The target was a HAD family hydrolase from a Chloroflexota bacterium. Its site was a patch of helices, strand and loops on which hydrophobic side chains lay among charged ones, and the binder was a nanobody. All structures and binding effects described here were computed rather than measured.

Target sequence: MAVAGRPAGRSGGSRIVEHRQRNILRSAPPNGARARRRAVVFDFDGTLVDSYPLIEAAFSTVMRKHALDERARALFRQSRGLPLPEQMRRVSPDLWEDLVATYRRADSRLGPAQVFRGIPTLVRTLRQRGVQLGVVSCKRRVLVETELEGIGLHRYFDVIIGYEDVSPPKPAPDPLLAAINHLELPLGSALYVGDSLVDMETGQAARVRTVLAAWGHSAEMNGEFARYRLRALRPRDLLALVDDLGPNGHQHAA

Starting nanobody: QVQLVESGGGVVQPGRSLRLSCAASGFTFGISAMGWYRQAPGKQRELVASIDGLGDDINYADSVKGRFTISRDNSKNTMYLQMNSLKPEDTAVYYCARSKKNFSPDPEYFAYWGQGTQVTVSS

Here is the predicted structure of the unmutated complex.
């Protein structure tokens, strides 16, 4: 249902130099030969930022405070990619609200995750090539934005969908479809990149070409990823996959 | 395709009120930052108010704070501008705008515009 549509300050105040501009002019397609419009939509945790060490540290605090054992950690890890409340319900249906609260307090005291090596160069390269960029995450959008600002990449993204923005959340296709619809692109012009089984299920449900981000911790999980043959071992491997989108691309086994 | 249709403009005396509406279609309205702009004759288009998709981040130009209220009803795909205590300086064509970055009400990113509705405040 995505529609490839058309189209569109400054905190400085009421009269900063025209809001630039030619936003009205941008609502119309440019003249001349039109390059194929394409997008890459990313998951955030474990895909753009190397956040699982911090996530594990926060969960270790939850385990200590609530006297949970390693069975709880296994349940937490098995549910990677789901929203935090749903992960904690799987750990303990009776305590999940307390577990979420403890996790969030512990997480708030940790520093931000580091960006994965190669991601900043990839993001800038994709932008230079006119590729639109998005994030679809089970994390709250404001937290995604803050972390992107902290690593200098926020300005490159055209759409950010967080946990609060679209229901139902991943693995339902709805957040991914909303992101692509916002970009006004057909589904065949977009690539979804994630590191979890939840991401693979999301992309499959949305009928969007989906790439396993195999450069982080989730790539080492288990054989459940074996059936997902479209994968990138390094962020830069996505460039060739983006080039294959659209009518002139080569079809890979999806 | 993105469509934004403004309504509710008119001619009123100073001190009166008007309510503008923007009916939106062709995109997922509830995730999109939206804004109201105005352009008076001979002047540059300026931001009047902006609102994020959830209605949590609202900004006003200093000249309208306390008099204008932006709001949205995501179930109706409609944004509103309640304009109270209107002044002759508020005379302008008012435009509904959608941000091309769903999360950002920064004026730099507004790219999709309606045709506008005239508001005239004159004695």
């Amino acid at each position: 249902m995505a529609v490839a549509g058309r189209p569109a300050g400054r905190s400085g105040g009421s009269r900063i130099v025209e809001h630039r501009q030619r936003n009205i002019l941008r609502s119309a397609p440019p003249n001349g030969a039109r390059a194929r419009r394409r997008a890459v939509v990313f998951d955030f945790d474990g895909t753009l930022v190397d956040s699982y060490p911090l996530i594990e540290a926060a969960f270790s605090t939850v385990m200590r405070k609530h006297a949970l054992d390693e069975r709880a950690r296994a349940l937490f890890r098995q549910s990677r990619g789901l929203p935090l409340p749903e992960q904690m319900r799987r750990v303990s249906p009776d305590l999940w609200e307390d577990l979420v609260a403890t996790y969030r307090r512990a997480d708030s005291r940790l520093g931000p995750a580091q960006v994965f090596r190669g991601i900043p160069t990839l993001v800038r390269t994709l932008r230079q090539r006119g590729v639109q960029l998005g994030v679809v995450s089970c994390k709250r959008r404001v937290l995604v934005e803050t972390e992107l600002e902290g690593i200098g990449l926020h300005r490159y993204f055209d759409v950010i969908i967080g946990y609060e923005d679209v229901s139902p959340p991943k693995p339902a296709p709805d957040p991914l479809l909303a992101a692509i619809n916002h970009l006004e692109l057909p589904l065949g012009s977009a690539l979804y990149v994630g590191d979890s089984l939840v991401d693979m299920e999301t992309g499959q449900a949305a009928r969007v070409r989906t790439v396993l981000a195999a450069w982080g911790h989730s790539a080492e999980m288990n054989g459940e990823f074996a059936r997902y043959r479209l994968r990138a071992l390094r962020p830069r491997d996505l460039l060739a996959l983006v080039d294959d989108l659209g009518p002139n691309g080569h079809q890979h086994a999806a | 395709q993105v469509q934004l249709v403004e309504s509710g403009g008119g001619v009123v005396q100073p001190g009166r009120s008007l309510r503008l509406s923007c009916a939106a279609s062709g995109f997922t309205f509830g995730i999109s930052a939206m804004g109201w702009y105005r352009q008076a004759p001979g002047k540059q288009r300026e931001l009047v108010a902006s609102i994020d998709g959830l209605g949590d981040d609202i900004n006003y130009a200093d000249s309208v704070k306390g008099r204008f209220t932006i709001s949205r009803d995501n179930s109706k795909n409609t944004m509103y501008l309640q304009m109270n205590s209107l002044k002759p300086e508020d005379t302008a064509v008012y435009y509904c705008a959608r941000s091309k970055k769903n999360f950002s009400p920064d004026p730099e990113y507004f790219a999709y515009w309606g045709q506008g509705t005239q508001v005239t405040v004159s004695s």

Residues are numbered sequentially along each chain, not by an antibody scheme. In the starting model, the binder's CDR1 lay against target Ile161, Asp165, Ala178 and Asn181, and its CDR2 met target Arg141 and Glu164. Its CDR3 reached the target strand at Val159 and Ile160 and extended to His182 and Glu184.

## Mutant 1

Binder asparagine 102 was changed to leucine and tyrosine 112 to threonine. Asn102 had touched target Val159 and hydrogen-bonded to Asp158, Ile160 and His182, while Tyr112 had bonded to target Glu184. The variant was predicted to be strongly detrimental. It could not be placed reliably, perhaps partly because leucine cannot reproduce the side-chain bond to the target's Ile160 backbone.

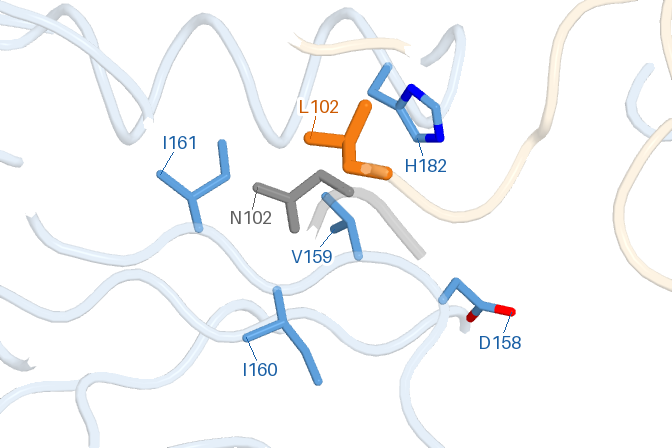
Asparagine 102 to leucine near target Asp158, Ile160 and His182, with the old side chain gray, the new one orange and target residues blue. These views use one predicted model apiece and draw its polar contacts as dashes; the discussion ignores those that don't recur across predictions.

## Mutant 2

Binder leucine 54 was changed to methionine and phenylalanine 103 to asparagine. Leu54 had rested against target Glu164, and Phe103 among target Glu145, His154, Phe157, Val159 and Ile160. Carrying both, the binder formed a far weaker predicted interaction than the running best. No dependable binding geometry emerged, possibly because a small amide could not replace the ring's broad contact.

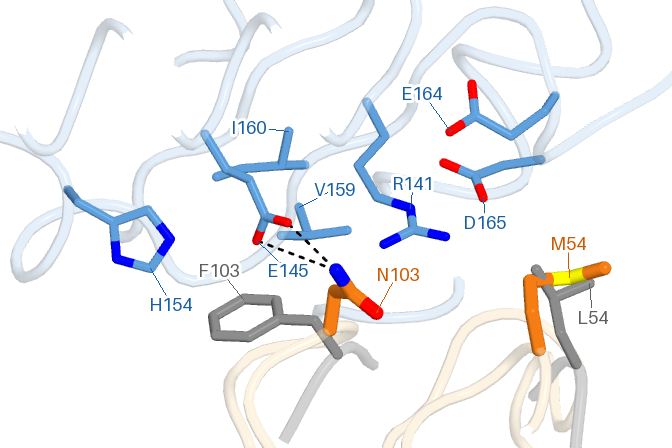
Phenylalanine 103 to asparagine and leucine 54 to methionine, with target Glu145, His154, Ile160 and Glu164.

## Mutant 3

Binder leucine 54, beside target Glu164, was changed to histidine, and arginine 98 to asparagine. Arg98 had bonded to the target's His182 backbone and formed a salt bridge with its Glu184. Predicted association was strongly disfavored relative to the running best. The complex was left uncertain, but a short, neutral asparagine would be expected to forfeit the salt bridge.

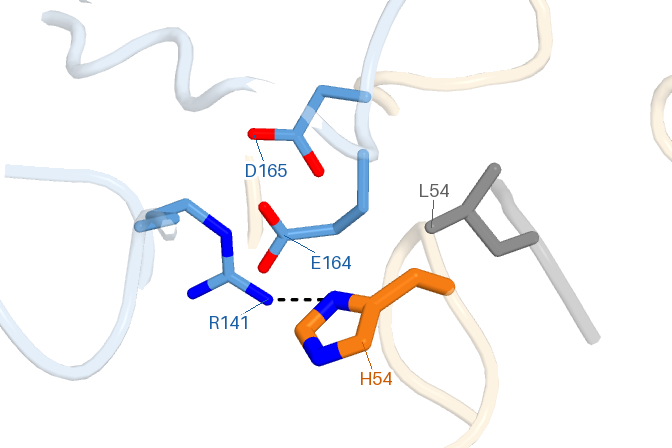
Leucine 54 to histidine, with target Arg141, Glu164 and Asp165.

## Mutant 4

Binder lysine 100 was changed to glutamine and proline 107 to glutamine. Lys100 had bonded through its backbone to target His182, whereas Pro107 had no lasting contact. The computed verdict was detrimental. The binder's position was unresolved; losing either the positive charge or the proline's restraint on CDR3 may have contributed.

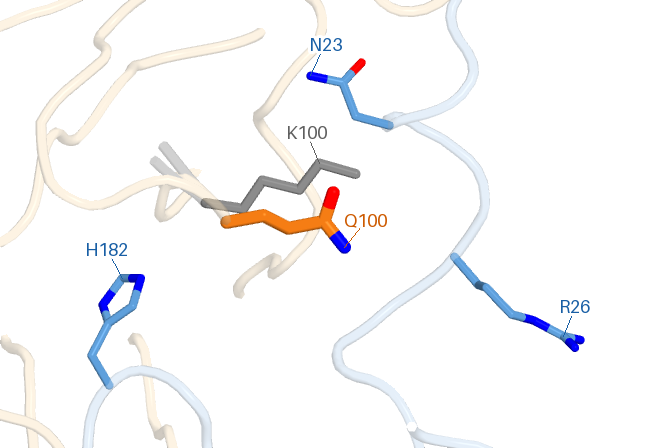
Lysine 100 to glutamine, with target Asn23, Arg26 and His182.

## Mutant 5

Binder isoleucine 31 was changed to methionine and phenylalanine 110 to glycine. Ile31 had nestled against target Ile161, Asp165 and Ala178, while Phe110 had no regular target partner. The modelled interaction was much weaker than that of the running best. No trustworthy arrangement was found. Methionine may have fitted poorly, or glycine may have loosened CDR3.

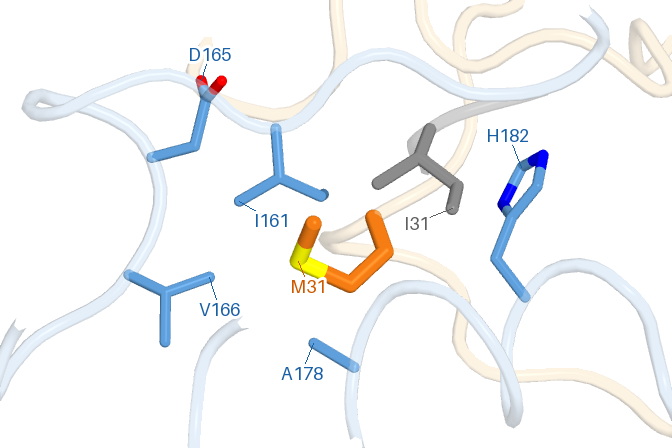
Isoleucine 31 to methionine, with target Ile161, Asp165 and Ala178.

## Mutant 6

Binder aspartate 56 was changed to threonine and tyrosine 112 to glutamine. Asp56 had made no persistent contact, and Tyr112 had both leaned on and bonded to target Glu184. Predicted association was favored over the starting design, and this mutant became the running best. The binder shifted, with Gln112 keeping the hydrogen bond and Thr56 remaining unengaged. The ring at 112 thus appeared dispensable, although the contacts did not explain the gain.

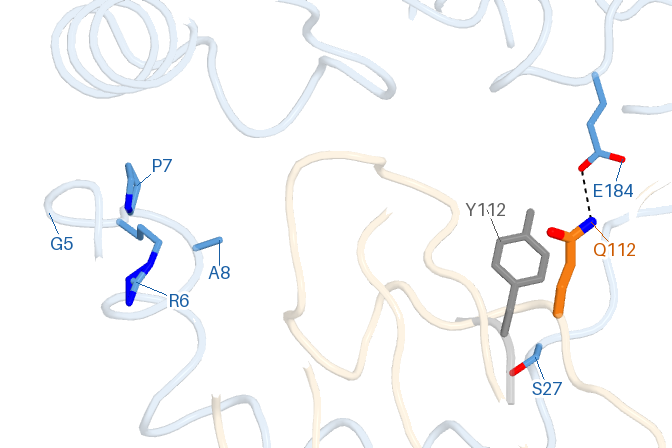
Tyrosine 112 to glutamine, with target Arg6, Pro7, Ser27 and Glu184.

## Mutant 7

Binder threonine 28 was changed to tyrosine and lysine 100 to arginine. Thr28 by now only grazed target Ala178, and the Lys100 backbone bonded to target His182. The pair was predicted to be beneficial and was carried forward. In a shifted complex, Tyr28 covered target Val166 and Ala178 and bonded through its backbone to target Asn181, while Arg100 kept its backbone bond. The ring plausibly buried nonpolar surface beyond threonine's reach, though neither substitution was tested alone.

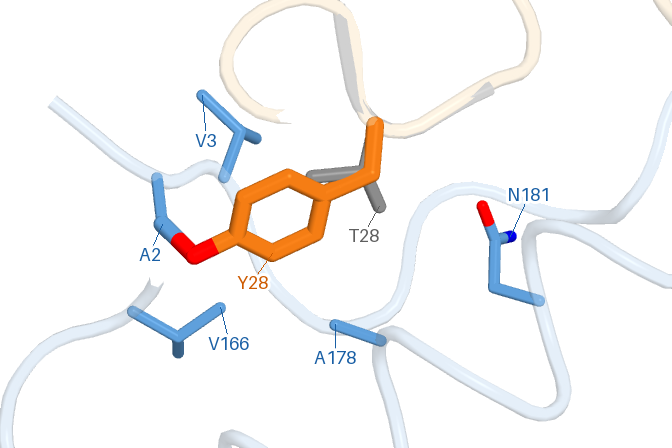
Threonine 28 to tyrosine, with target Val166, Ala178 and Asn181 and the old binder overlaid on the new pose.

## Mutant 8

Binder tyrosine 28 was changed to phenylalanine and phenylalanine 103 to tyrosine. The former had covered target Val166 and Ala178, and the latter the patch around target Phe157. The predicted interaction roughly matched that of the running best, which was retained. Phe28 lost target Val166, while Tyr103 lost target Val159 but bonded to the target backbone at His154 and Phe157. Binder Arg100 also neared the like-charged target Arg127, so gains and losses may have cancelled.

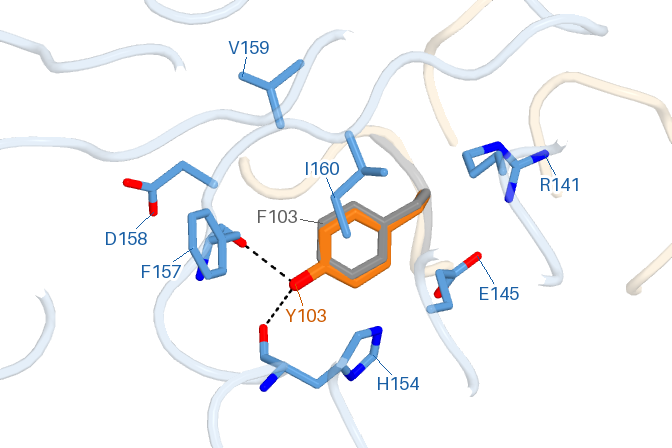
Phenylalanine 103 to tyrosine, with target Glu145, His154, Phe157 and Ile160.

## Mutant 9

Binder tyrosine 28 was changed to leucine and alanine 111 to threonine. Tyr28 had engaged target Val166, Ala178 and Asn181, whereas Ala111 had no stable contact. Computed association was disfavored relative to the running best. Leu28 reached only target Ala178, and Thr111 gained nothing. Binder Ile31 lost target Ile161 and Ala178, and binder Leu54 lost target Glu164, suggesting that the nanobody had settled less snugly.

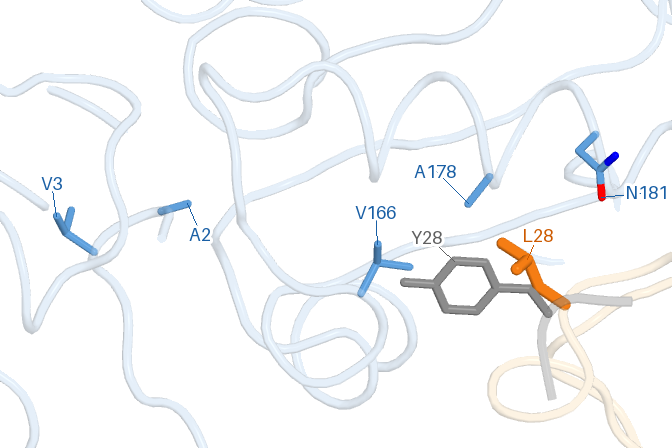
Tyrosine 28 to leucine, with target Val166, Ala178 and Asn181.

## Mutant 10

Binder glycine 26, which had no lasting contact, was changed to aspartate, and phenylalanine 103, seated by target Phe157, to histidine. The prediction was strongly detrimental. Asp26 bonded to target Asn181, while binder Tyr28 lost its own bond there. His103 bonded to target Glu145 but left target His154, Phe157 and Val159. New polar contacts apparently did not compensate for the lost packing.

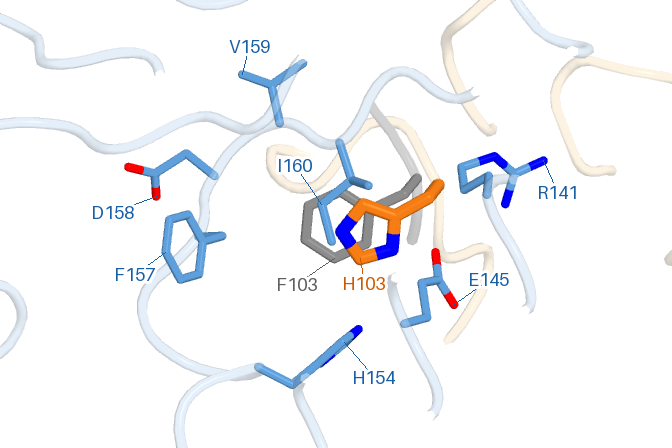
Phenylalanine 103 to histidine, with target Arg141, Glu145, Phe157 and Ile160.

## Mutant 11

Binder glycine 26 was changed to methionine and serine 99 to asparagine. Gly26 had been unengaged, and Ser99 had just brushed target His182. With both, the binder formed a weaker modelled interaction than the running best. Neither residue gained a partner. The binder shifted and added packing elsewhere, but its Arg100 approached target Arg127, a possible source of repulsion.

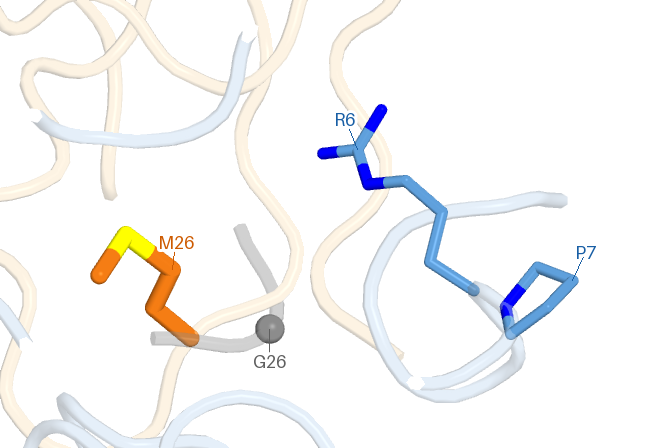
Glycine 26 to methionine, with target Arg6 and Pro7.

## Mutant 12

Binder tyrosine 28, lying over target Val166 and Ala178, was changed to phenylalanine, and serine 99, skimming target His182, to asparagine. Predicted association was strongly disfavored relative to the running best. Phe28 lost target Val166, binder Ile31 lost target Asp165, and binder Arg98 lost a bond to target His182. Asn99 still made little contact, but its presence in two unfavorable mutants suggested an indirect cost to CDR3.

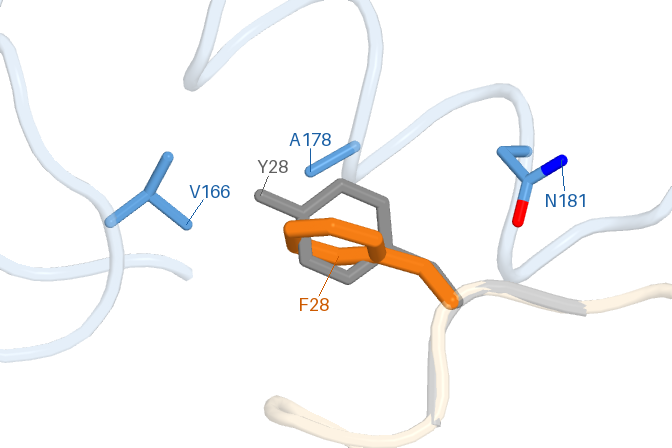
Tyrosine 28 to phenylalanine, with target Val166, Ala178 and Asn181 and the old binder overlaid on the new pose.

## Mutant 13

Binder aspartate 52 was changed to asparagine and lysine 101 to aspartate. Asp52 had only marginal contact with target Arg141 at this stage, and Lys101 bonded to the target backbone at Arg155 and Phe157. The variant was computed to be highly detrimental. No reliable complex emerged, perhaps because aspartate cannot donate hydrogen bonds to backbone carbonyls and would face the acidic target Asp158.

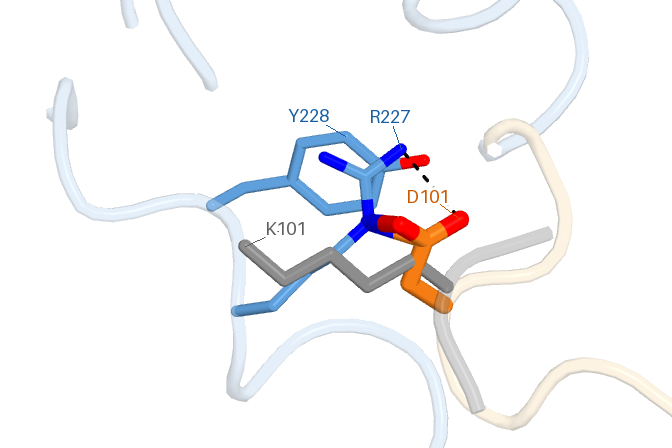
Lysine 101 to aspartate, with target Arg227 and Tyr228 and the old binder overlaid on the new pose.

## Mutant 14

Binder tyrosine 28 was changed to phenylalanine and glutamine 112 back to tyrosine. Tyr28 had covered target Val166 and Ala178, and Gln112 had bonded to target Glu184. The predicted interaction was weaker than that of the running best. Tyr112 kept the bond and pressed against target Leu25 and Glu184, while Phe28 again lacked target Val166. The hydroxyl at 28 may therefore have helped the ring reach that valine.

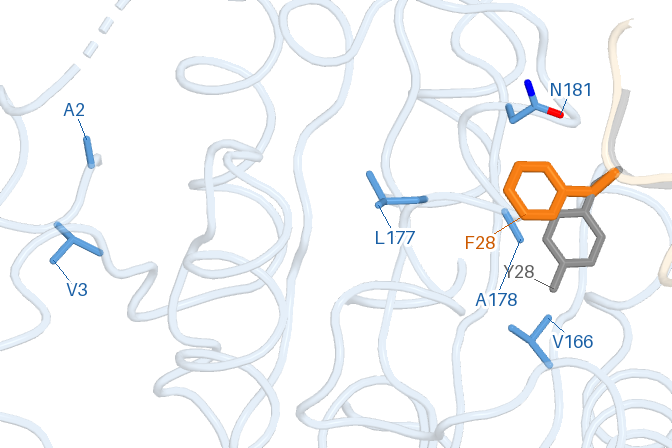
Tyrosine 28 to phenylalanine, with target Val166, Leu177, Ala178 and Asn181.

## Mutant 15

Binder glycine 26 was changed to glutamine and alanine 33 to phenylalanine. Neither CDR1 residue had touched the target consistently. Predicted association was favored over the running best, and both substitutions were kept. The new residues were also unengaged, but the binder shifted so that its Lys101 and Phe103 met target Asp158 and its Asn102 left target His182. The contacts gave no clear explanation, though an effect on loop shape was possible.

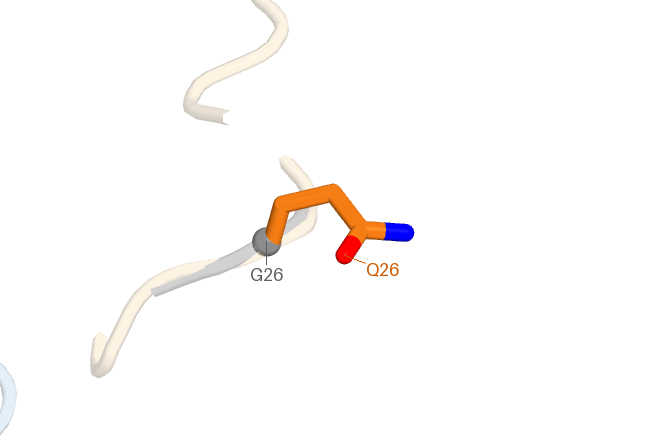
Glycine 26 to glutamine, with the old binder overlaid on the new pose and no target residue near enough to draw.

## Mutant 16

Binder asparagine 102 was changed to aspartate and aspartate 106 to glutamate. Asn102 had touched target Val159 and bonded to the Ile160 backbone, while Asp106 had no regular partner. The predicted effect was severely detrimental. The binder could not be positioned with confidence. Like leucine earlier, aspartate lacks a side-chain hydrogen-bond donor, which suggested that position 102 needed one.

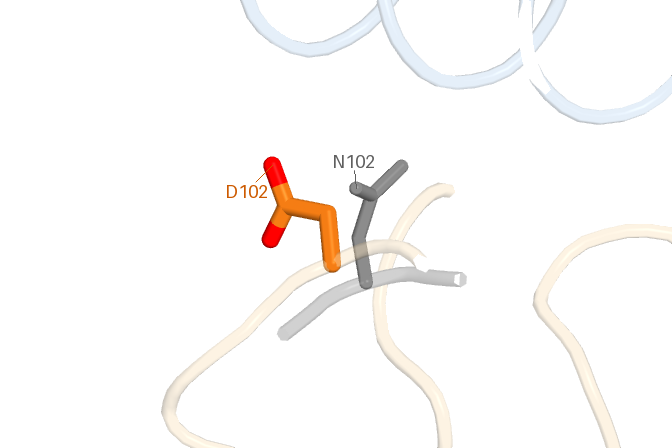
Asparagine 102 to aspartate, with the old binder overlaid on the new pose and no target residue near enough to draw.

## Mutant 17

Binder isoleucine 31 was changed to tyrosine and the unengaged aspartate 106 to glutamine. Ile31 had fitted among target Ile161, Asp165, Ala178 and His182. The modelled interaction was far weaker than that of the running best. Tyr31 lay on target Val166 and Ala178, while binder Tyr28 lost both and its bond to target Asn181. The bulkier residue seemed to have displaced its neighbor.

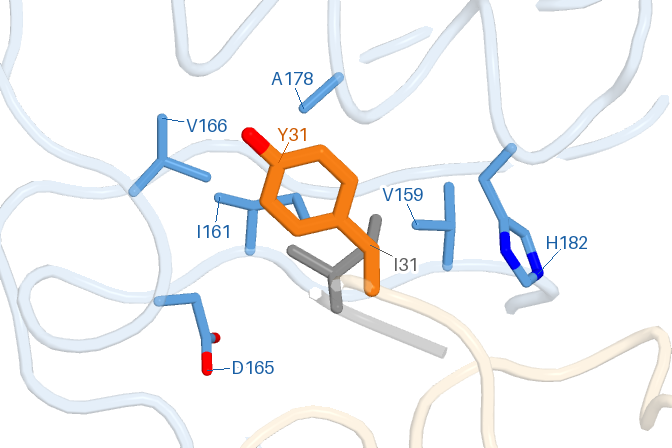
Isoleucine 31 to tyrosine, with target Ile161, Asp165, Val166 and Ala178.

## The resulting design

Mutant 15 was the best overall, with a confidently modelled interface and far better predicted binding than the start. It carried glycine 26 to glutamine, threonine 28 to tyrosine, alanine 33 to phenylalanine, aspartate 56 to threonine, lysine 100 to arginine and tyrosine 112 to glutamine.

Final nanobody: QVQLVESGGGVVQPGRSLRLSCAASQFYFGISFMGWYRQAPGKQRELVASIDGLGTDINYADSVKGRFTISRDNSKNTMYLQMNSLKPEDTAVYYCARSRKNFSPDPEYFAQWGQGTQVTVSS

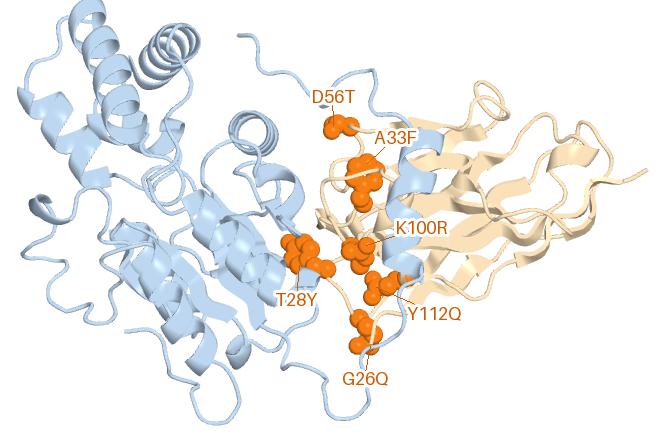
The final complex, with the target pale blue, the binder pale orange and side chains differing from the start shown as orange spheres.

Because substitutions came in pairs, preferences at single positions remained inferences. In CDR3, the predictions favored a phenyl ring at 103 against the patch around target Phe157, with tyrosine apparently tolerated. They also favored hydrogen-bond donors at binder Lys101 and Asn102 for the target backbone, and a cationic Arg98 and polar Gln112 facing target Glu184. In CDR1, they favored tyrosine at 28 over target Val166 and Ala178, beside a compact, branched Ile31. In CDR2, the best model retained Leu54 against target Glu164 and a salt bridge from Asp52 to target Arg141.

The predictions disfavored designs with smaller polar residues at 103, acids at 101 or 102, leucine at 28 or 102, longer or bulkier residues at 31, or asparagine at 98 or 99. Every predicted gain left binder Ile31, Arg98, Lys101, Asn102 and Phe103 unchanged and came from varying the positions around them.